# Changing an antibody's interface with an acyl carrier protein

The target is an acyl carrier protein from Myxococcota. The site is a largely helical patch, with adjoining loops, where hydrophobic side chains lie among charged ones.

Target sequence: MTREEFQANIIQYLATQASLPEGWSCGPKENLFDLGVLESFDLPRLVAHIERMLDRRADLKSRRSEVFFTLDTMYEAFVGASKEGSCAP

Starting antibody Fv: VH: EVQLVESGGGLVQPGGSLRLSCAASGFTFSSNPMTWVRQAPGKGLEWVSVILDPSNINYADSVKGRFTISRHNSKNTLFLQMNSLRAEDTAVYYCARPGSGRQPDVWGQGTTVTVSS VL: DIQMTQSPSSLSASVGDRVTITCRASQSIDIFLNWYQQKPGKAPKLLIFAAKRRQTGAPSRFSGSGSGTDFTLTISSLQPEDFATYYCQQLDLYLRSTFGQGTKLEIK

Backbone model:
């Protein structure tokens, strides 16, 4: 899954779940918590969504919430880590 | 108007059981996470449990294995089943809808549980 | 569980003073720190979430700062109605939570 495909999917998910205006988008380095589109109680369902999108269990290294701050940090954590050839999930 | 009302508190002996209820009104109950927070007499707040949905439930270590949180969304009701009660479970129990940037927190008035021989 | 330690346990201050209350986490909790106010005989009320964001209806004199392990609640000009106990609360990725032990603020 490309960076663009992953991030577009997340943008669509966030827009739907937070009832944001049609056509809403954000930059890949914008902090989603500062924007108010993501909050702590959203994270379990977001993780479940990502696992369905990637058809695999997510390996949440360190379990730090910083993973979810931006579209870029999510891509690196959920997709970029797989590309490094790390341990099996 | 948004409201939470707890019930089911009372006096119970150690080892006993008690079931707390929390009736919700004025908001879409099924779409909201719900929590139980307790406060022993003269003490601080202690988080007890949270339920988002059946797959997203968690408990404080002090109550895990003894307490069960549940919800009945069609009846707008949150529950806390408390088993194997101990003296240290004596507290006022609040149900709450957590606050966020999208909506304020809402708390009930609390229901008192006293565990005493 | 993550331990949350508040300082001070209590303080007295005068109307108009700037008051600072701190909260330290036993490990990094990033920005996922809330501040609550509880008046005697009442349920708590959320003032600040995500370390620095004010809840709707919270007076602008309340502000939060910090990230990682060290967090601060500041009241810029203390008012008589700010007499209360203040609690910090952390919330993790799996919705587990811990409160600090509280800070009692008394107004002279």
């Amino acid at each position: 899954m490309t960076r663009e495909e992953f991030q577009a999917n997340i943008i669509q998910y966030l827009a739907t779940q937070a009832s944001l205006p049609e056509g809403w988008s954000c930059g890949p380095k914008e902090n989603l918590f500062d924007l108010g589109v993501l909050e702590s109680f959203d994270l379990p369902r977001l993780v479940a969504h990502i696992e369905r999108m990637l058809d695999r269990r997510a390996d949440l290294k360190s379990r730090r919430s910083e993973v979810f701050f931006t579209l870029d940090t999510m891509y690196e954590a959920f997709v970029g880590a797989s590309k490094e050839g790390s341990c099996a999930p | 108007e948004v409201q939470l009302v707890e019930s089911g508190g009372g006096l119970v002996q150690p080892g006993g059981s008690l079931r707390l209820s929390c009736a919700a009104s004025g908001f879409t109950f099924s779409s909201n996470p719900m929590t139980w927070v307790r406060q022993a007499p003269g003490k601080g707040l202690e988080w007890v449990s949270v339920i988002l949905d059946p797959s997203n439930i968690n408990y404080a270590d002090s109550v895990k294995g003894r307490f069960t949180i549940s919800r009945h969304n069609s009846k707008n009701t949150l529950f806390l089943q408390m088993n194997s009660l101990r003296a240290e479970d004596t507290a006022v129990y609040y149900c709450a809808r957590p606050g966020s940037g999208r909506q304020p927190d809402v708390w009930g008035q609390g229901t008192t549980v006293t565990v005493s021989s | 569980d993550i331990q949350m330690t508040q300082s001070p346990s209590s303080l007295s201050a005068s109307v108009g003073d700037r008051v600072t209350i701190t909260c330290r986490a036993s490990q990094s909790i990033d920005i996922f720190l809330n501040w609550y106010q509880q008046k005697p005989g009442k349920a708590p009320k959320l003032l600040i979430f995500a370390a620095k964001r004010r809840q709707t209806g919270a007076p602008s004199r309340f502000s939060g700062s910090g990230s990682g392990t060290d967090f601060t609640l500041t009241i810029s000009s203390l008012q008589p109605e700010d007499f209360a106990t203040y609690y910090c609360q952390q919330l993790d990725l799996y919705l587990r939570s811990t409160f600090g032990q509280g800070t009692k603020l008394e107004i002279k």

Numbering runs sequentially along each chain, without an antibody scheme. Every structure and outcome here reflects a model's prediction, not an experiment.

Initially, the heavy chain meets target F41 and the charged E39, D42 and R45 around it. The light chain also reaches target F41 and covers a hydrophobic surface including F33, L43, F68 and F69. Each step modifies the template, meaning the best design so far.

## Step 1: light-chain D30S and L93P

Light-chain D30S and L93P are predicted to be neutral together. Serine removes a negative charge near target E66 but loses the hydrogen bond to its backbone. In CDR-L3, proline touches target S40 and L43, giving up leucine's reach to R63, S65 and F68. Gains and losses may cancel, and the template stays.

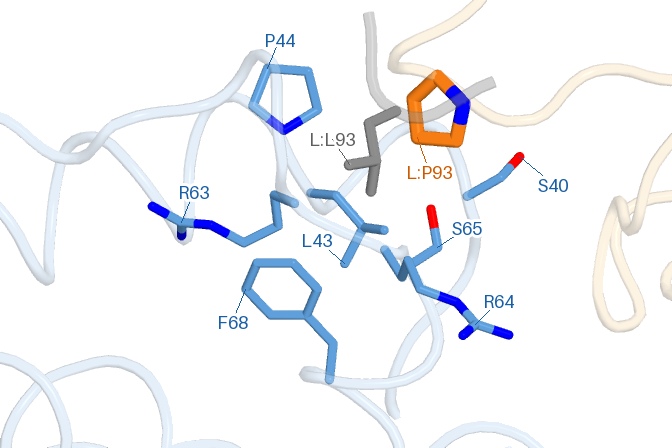
Light-chain L93P, with the old side chain gray, the new one orange, and target residues including S40, L43 and F68 blue. Only one of the repeated predictions is pictured each time, with dashes for its possible hydrogen bonds; the description keeps to bonds found in a majority of the models.

## Step 2: heavy-chain G101A and light-chain S28I

With heavy-chain G101A and light-chain S28I, the prediction holds level. Alanine preserves the hydrogen bond to target E39, which uses the binder's backbone and needs no particular side chain. Isoleucine loses serine's faint contact with target R64. Neither change is kept.

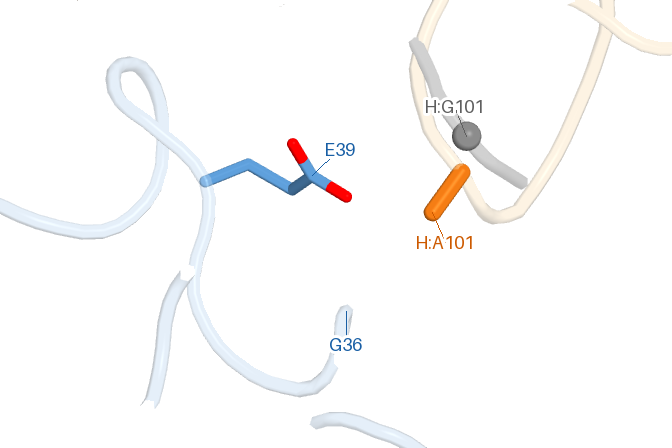
Heavy-chain G101A beside target G36 and E39.

## Step 3: light-chain I31V and F32L

Light-chain I31V and F32L are predicted to be tolerated, without displacing the template. Both CDR-L1 side chains shrink, withdrawing from target F33 and mostly from F69, while leucine still meets target S40 and S65. The thinner contacts do not explain why this costs nothing evident.

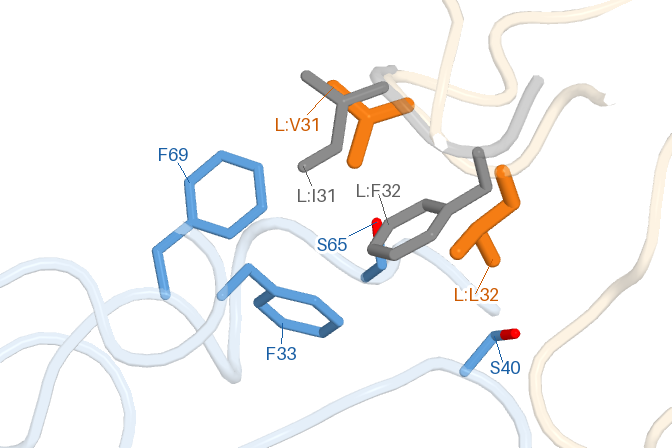
Light-chain I31V and F32L with target F33, S40, S65 and F69.

## Step 4: heavy-chain D53E and S100K

Heavy-chain D53E and S100K come out behind in the prediction and are dropped. In the template, aspartate forms a salt bridge with target R45, and serine hydrogen-bonds to target E39. The longer replacements carry seemingly suitable charges, but the variant cannot be placed reliably, so its contacts are unknown.

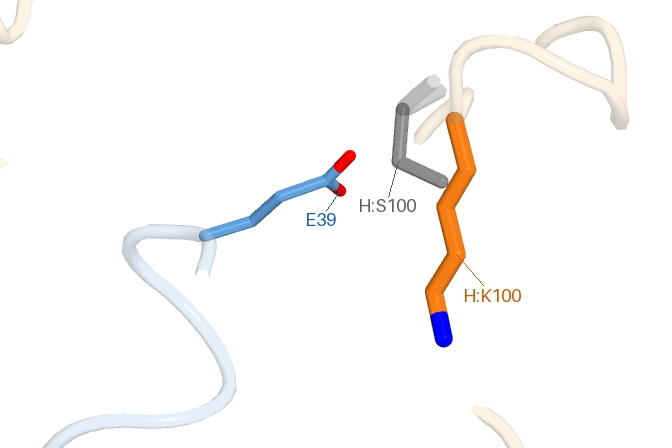
Heavy-chain S100K near target E39, with the variant laid onto the template's pose.

## Step 5: light-chain S28W and L93W

Light-chain S28W and L93W leave predicted affinity about the same, so the template stands. Tryptophan 28 rests against target R64, while tryptophan 93 retains target L43 and F68 and adds V47 and L60. Losses elsewhere, including the salt bridge from heavy-chain R102 to target E39, may offset this packing.

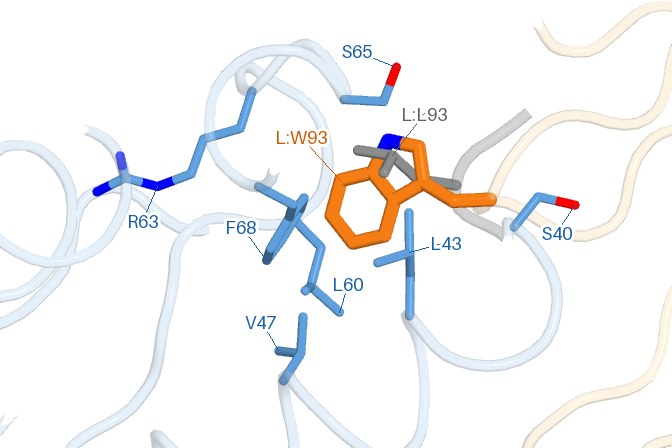
Light-chain L93W among target L43, V47, L60 and F68.

## Step 6: heavy-chain P33L and light-chain F32M

After heavy-chain P33L and light-chain F32M, the modelled interface deteriorates. Leucine still meets target F41, but methionine trades the aromatic target residues F33 and F69 for L43. Heavy-chain D53 also loses its salt bridge to target R45. Leucine at light-chain 32 shed the same aromatic contacts harmlessly in step 3, so that loss alone is an unlikely explanation. Both changes are discarded.

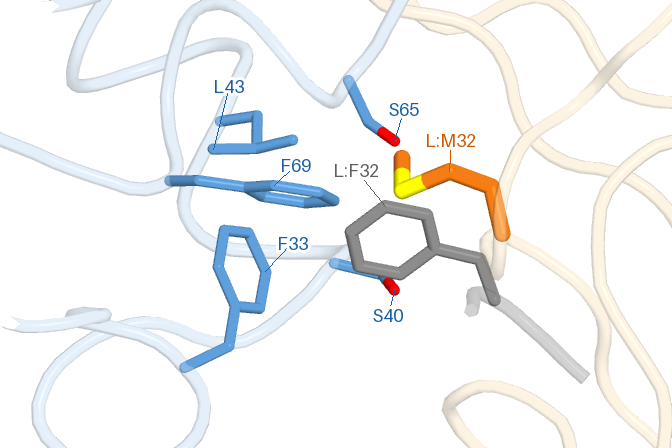
Light-chain F32M with target F33, S40, L43, S65 and F69.

## Step 7: heavy-chain P98L and light-chain L91R

Heavy-chain P98L with light-chain L91R is predicted to be severely damaging and is not retained. Both original residues lie against target F41, and the variant has no dependable modelled placement. Extra bulk and a charge beside that nonpolar ring could each be responsible.

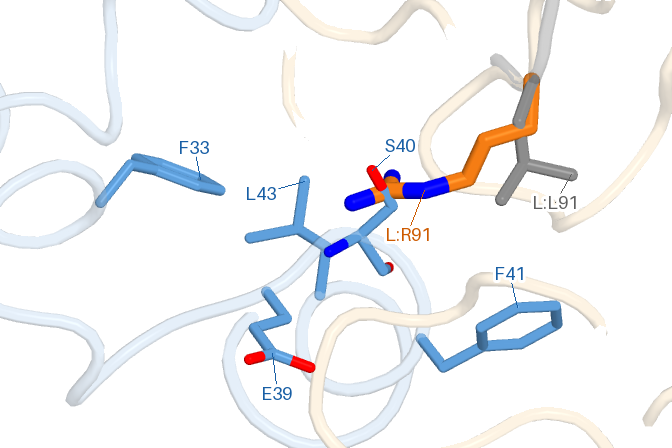
Light-chain L91R near target S40, F41 and L43, with the variant superimposed on the template's pose.

## Step 8: light-chain R53K and L93I

With light-chain R53K and L93I, the modelled interface improves. Lysine preserves arginine's hydrogen bond to the backbone of target F33. Isoleucine keeps target L43, S65 and F68 and exchanges R63 for L60, while heavy-chain L52 gains target P44. Isoleucine's branching may fit this hydrophobic patch better, though the effects of the two changes cannot be separated. This design becomes the template.

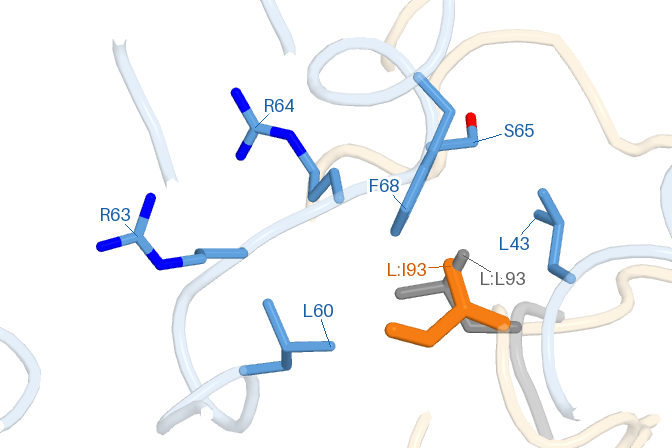
Light-chain L93I among target L43, L60, S65 and F68.

## Step 9: heavy-chain S31D and P54V

Heavy-chain S31D and P54V are predicted to be neutral. Neither position engages the target consistently before or after, which probably explains why the added charge and hydrophobic surface matter little. The template is unchanged.

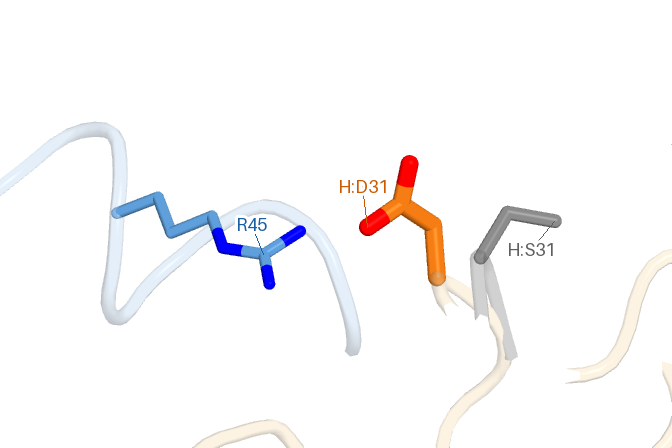
Heavy-chain S31D with target R45.

## Step 10: heavy-chain D53N and S100G

Heavy-chain D53N and S100G come out ahead in the prediction and join the template. Asparagine gives up the salt bridge to target R45, and glycine loses serine's hydrogen bond to target E39, only grazing E39 and F41.

The surrounding contacts reorganize. Heavy-chain P33 and P98 leave target F41, and heavy-chain G101 loses its bond to target E39. Meanwhile, heavy-chain R102 settles against target A18 and F41, and the backbone of heavy-chain S31 hydrogen-bonds to target R45. Glycine's flexibility may let CDR-H3 sit differently, but asparagine could contribute too.

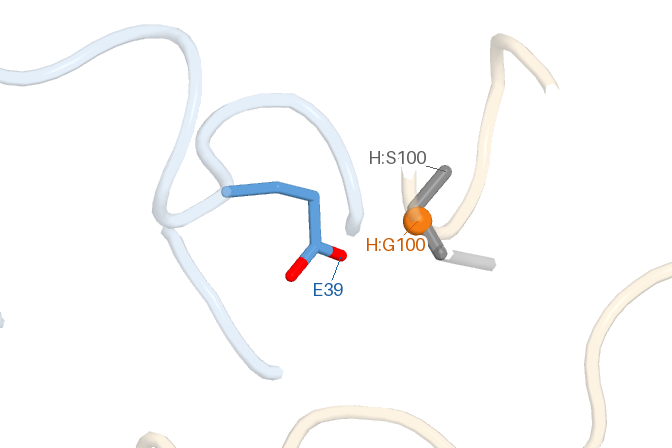
Heavy-chain S100G beside target E39.

## Step 11: heavy-chain P54V and Q103V

Heavy-chain P54V and Q103V make little difference to the prediction and are set aside. Position 54 still has no lasting contact. Valine 103 lies against target F41 as glutamine did, suggesting that this contact does not need the amide.

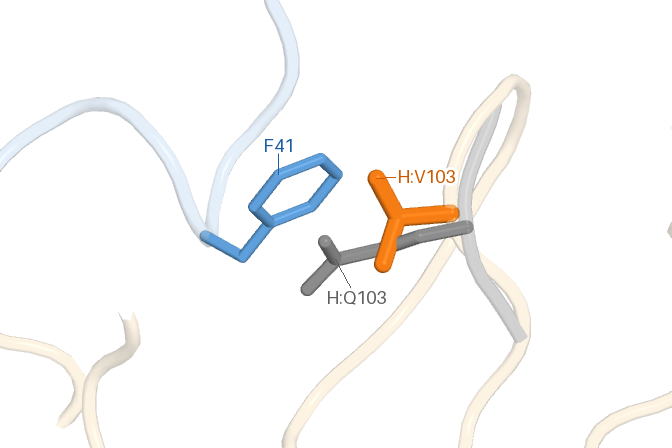
Heavy-chain Q103V beside target F41.

## Step 12: heavy-chain R102L and light-chain D30E

With heavy-chain R102L and light-chain D30E, predicted affinity falls. Leucine loses arginine's salt bridge to target D42 and its packing against A18 and F41. Glutamate gains a salt bridge to target R64, but loses the hydrogen bond to the S65 backbone and approaches the negatively charged E66. Losing arginine is a plausible cause, although it is not isolated here. The template stays.

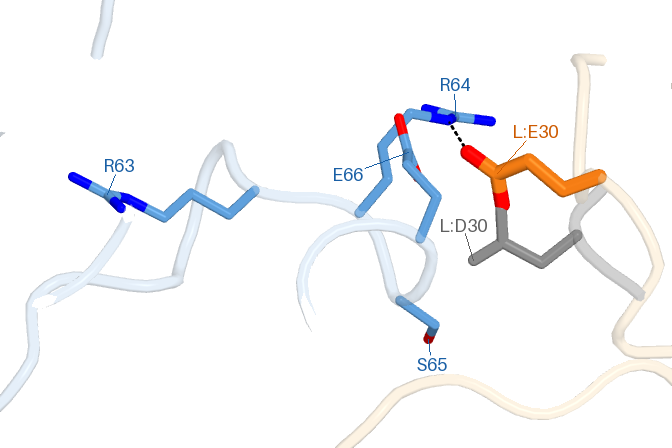
Light-chain D30E alongside target R63, R64, S65 and E66.

## Step 13: heavy-chain L52D and light-chain D30S

Heavy-chain L52D and light-chain D30S are predicted to be tolerated, with no gain to carry forward. Aspartate maintains leucine's contacts with target P44 and R45 and adds a hydrogen bond to the R45 backbone. Serine touches target E66 in place of R64 and S65, losing the bond to the S65 backbone. These exchanges may balance.

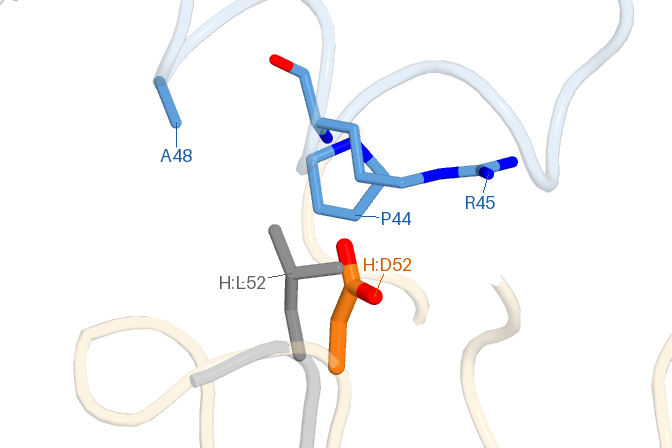
Heavy-chain L52D with target P44, R45 and A48.

## Step 14: heavy-chain G100F and light-chain F32G

Heavy-chain G100F and light-chain F32G are predicted to be strongly deleterious and are rejected. The new phenylalanine meets target F41, but glycine abandons the old ring's contacts with target F33, S40, L43 and S65. The antibody shifts, and heavy-chain S31 loses its bond to target R45. Crowding in CDR-H3 and a gap beneath CDR-L1 may both contribute.

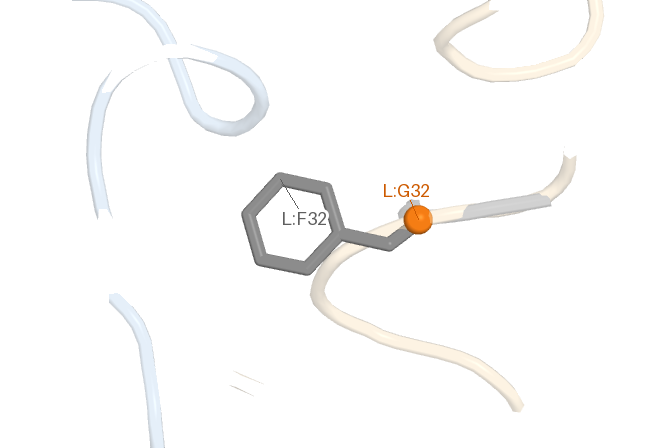
Light-chain F32G, with the old binder laid onto the new pose and no target residue near enough to draw.

## Step 15: heavy-chain N56I and light-chain Y94V

Heavy-chain N56I and light-chain Y94V finish level with the template in the prediction. Isoleucine firms up a glancing contact with target P44. Valine rests on target L60, where tyrosine brushed P44, V47 and L60. Closer packing at these positions seems to offer little, and neither change is adopted.

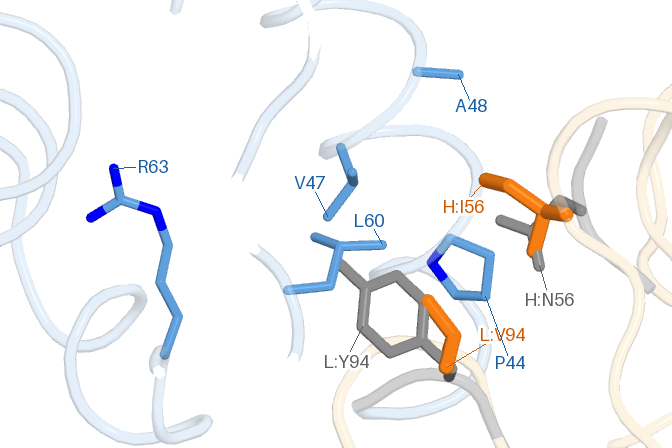
Light-chain Y94V and heavy-chain N56I near target P44, V47 and L60.

## Step 16: heavy-chain N32L and light-chain I31F

Heavy-chain N32L and light-chain I31F are predicted to be neutral, leaving the template in place. Leucine skims target R45 just as asparagine did. Phenylalanine meets the same target rings as isoleucine, F33 and F69, so either hydrophobic shape appears adequate.

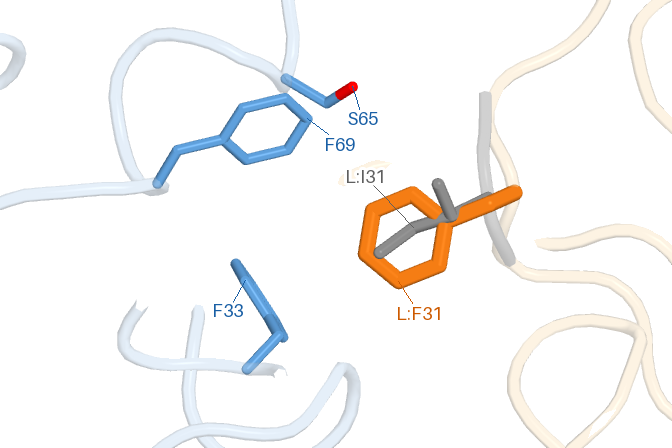
Light-chain I31F with target F33, S65 and F69.

## Step 17: heavy-chain N56I and G100Y

With heavy-chain N56I and G100Y, predicted affinity falls sharply, and the template is retained. Isoleucine again meets target P44. Tyrosine presses against target E39 and F41, while heavy-chain R102 loses target A18 and F41. A new salt bridge from light-chain D92 to target R63 does not compensate. Since N56I was tolerated in step 15, suspicion falls on tyrosine, whose ring may displace the arginine.

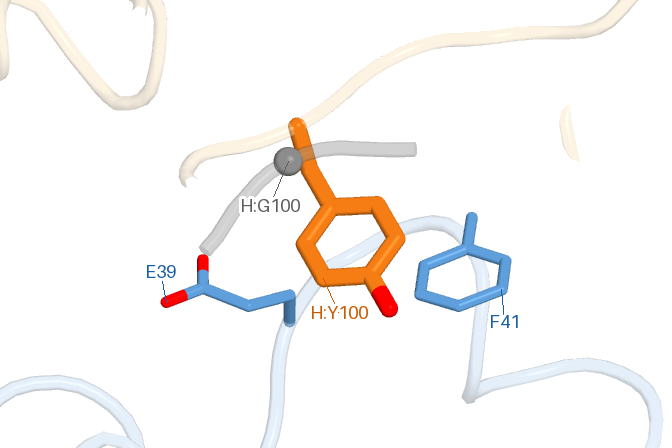
Heavy-chain G100Y beside target E39 and F41.

## Step 18: heavy-chain R102H and light-chain Y94Q

Heavy-chain R102H and light-chain Y94Q come out far behind in the prediction and are not kept. Histidine, shorter and mostly uncharged, replaces the salt bridge to target D42 with a hydrogen bond and loses A18 and F41. Glutamine swaps tyrosine's faint contacts for a hydrogen bond to the backbone of target A58. Together with step 12, this suggests that arginine's reach and charge matter, although both steps include a second change.

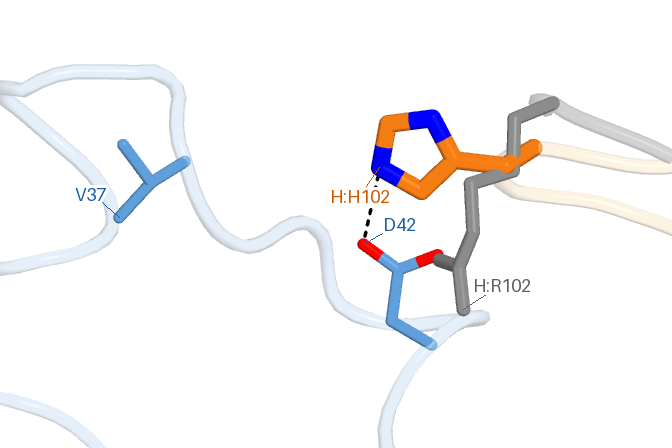
Heavy-chain R102H near target V37 and D42, with the old binder laid onto the new pose.

## The resulting design

The best design overall is the template from step 10, carrying light-chain R53K and L93I and heavy-chain D53N and S100G. It comes out far ahead of the start in the prediction, with a confidently modelled interface.

Final sequence: VH: EVQLVESGGGLVQPGGSLRLSCAASGFTFSSNPMTWVRQAPGKGLEWVSVILNPSNINYADSVKGRFTISRHNSKNTLFLQMNSLRAEDTAVYYCARPGGGRQPDVWGQGTTVTVSS VL: DIQMTQSPSSLSASVGDRVTITCRASQSIDIFLNWYQQKPGKAPKLLIFAAKKRQTGAPSRFSGSGSGTDFTLTISSLQPEDFATYYCQQLDIYLRSTFGQGTKLEIK

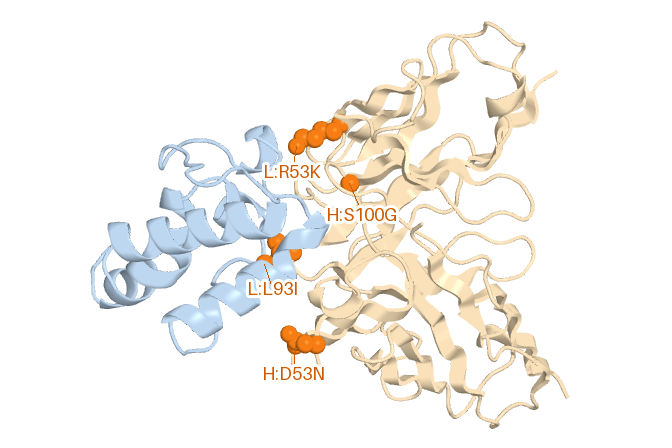
The whole final complex, with the target pale blue, the binder pale orange and side chains that differ from the start as orange spheres.

## What this target wants from a binder

Because the changes come in pairs, preferences at single positions are inferences. Around target F41, the predictions favor arginine at heavy-chain 102, long enough to lie against target A18 and F41 while pairing with D42. They also favor glycine at heavy-chain 100, together with asparagine at heavy-chain 53. Heavy-chain Q103 and light-chain L95 complete the packing around that ring, and heavy-chain 52 covers target P44 and R45 as either leucine or aspartate.

On the neighboring surface, the predictions favor hydrophobic side chains at light-chain 31, 32 and 93, facing target F33, L43, L60, F68 and F69. Several shapes are tolerated. The best combination includes light-chain I93 with light-chain K53, which bonds to the backbone of target F33 and forms a salt bridge with E39.

The predictions argue against large side chains at heavy-chain 100, replacing heavy-chain R102, stripping the side chain from light-chain 32, and combining bulk at heavy-chain 98 with charge at light-chain 91. They favor preserving the fit around target F41 over adding a salt bridge at its expense.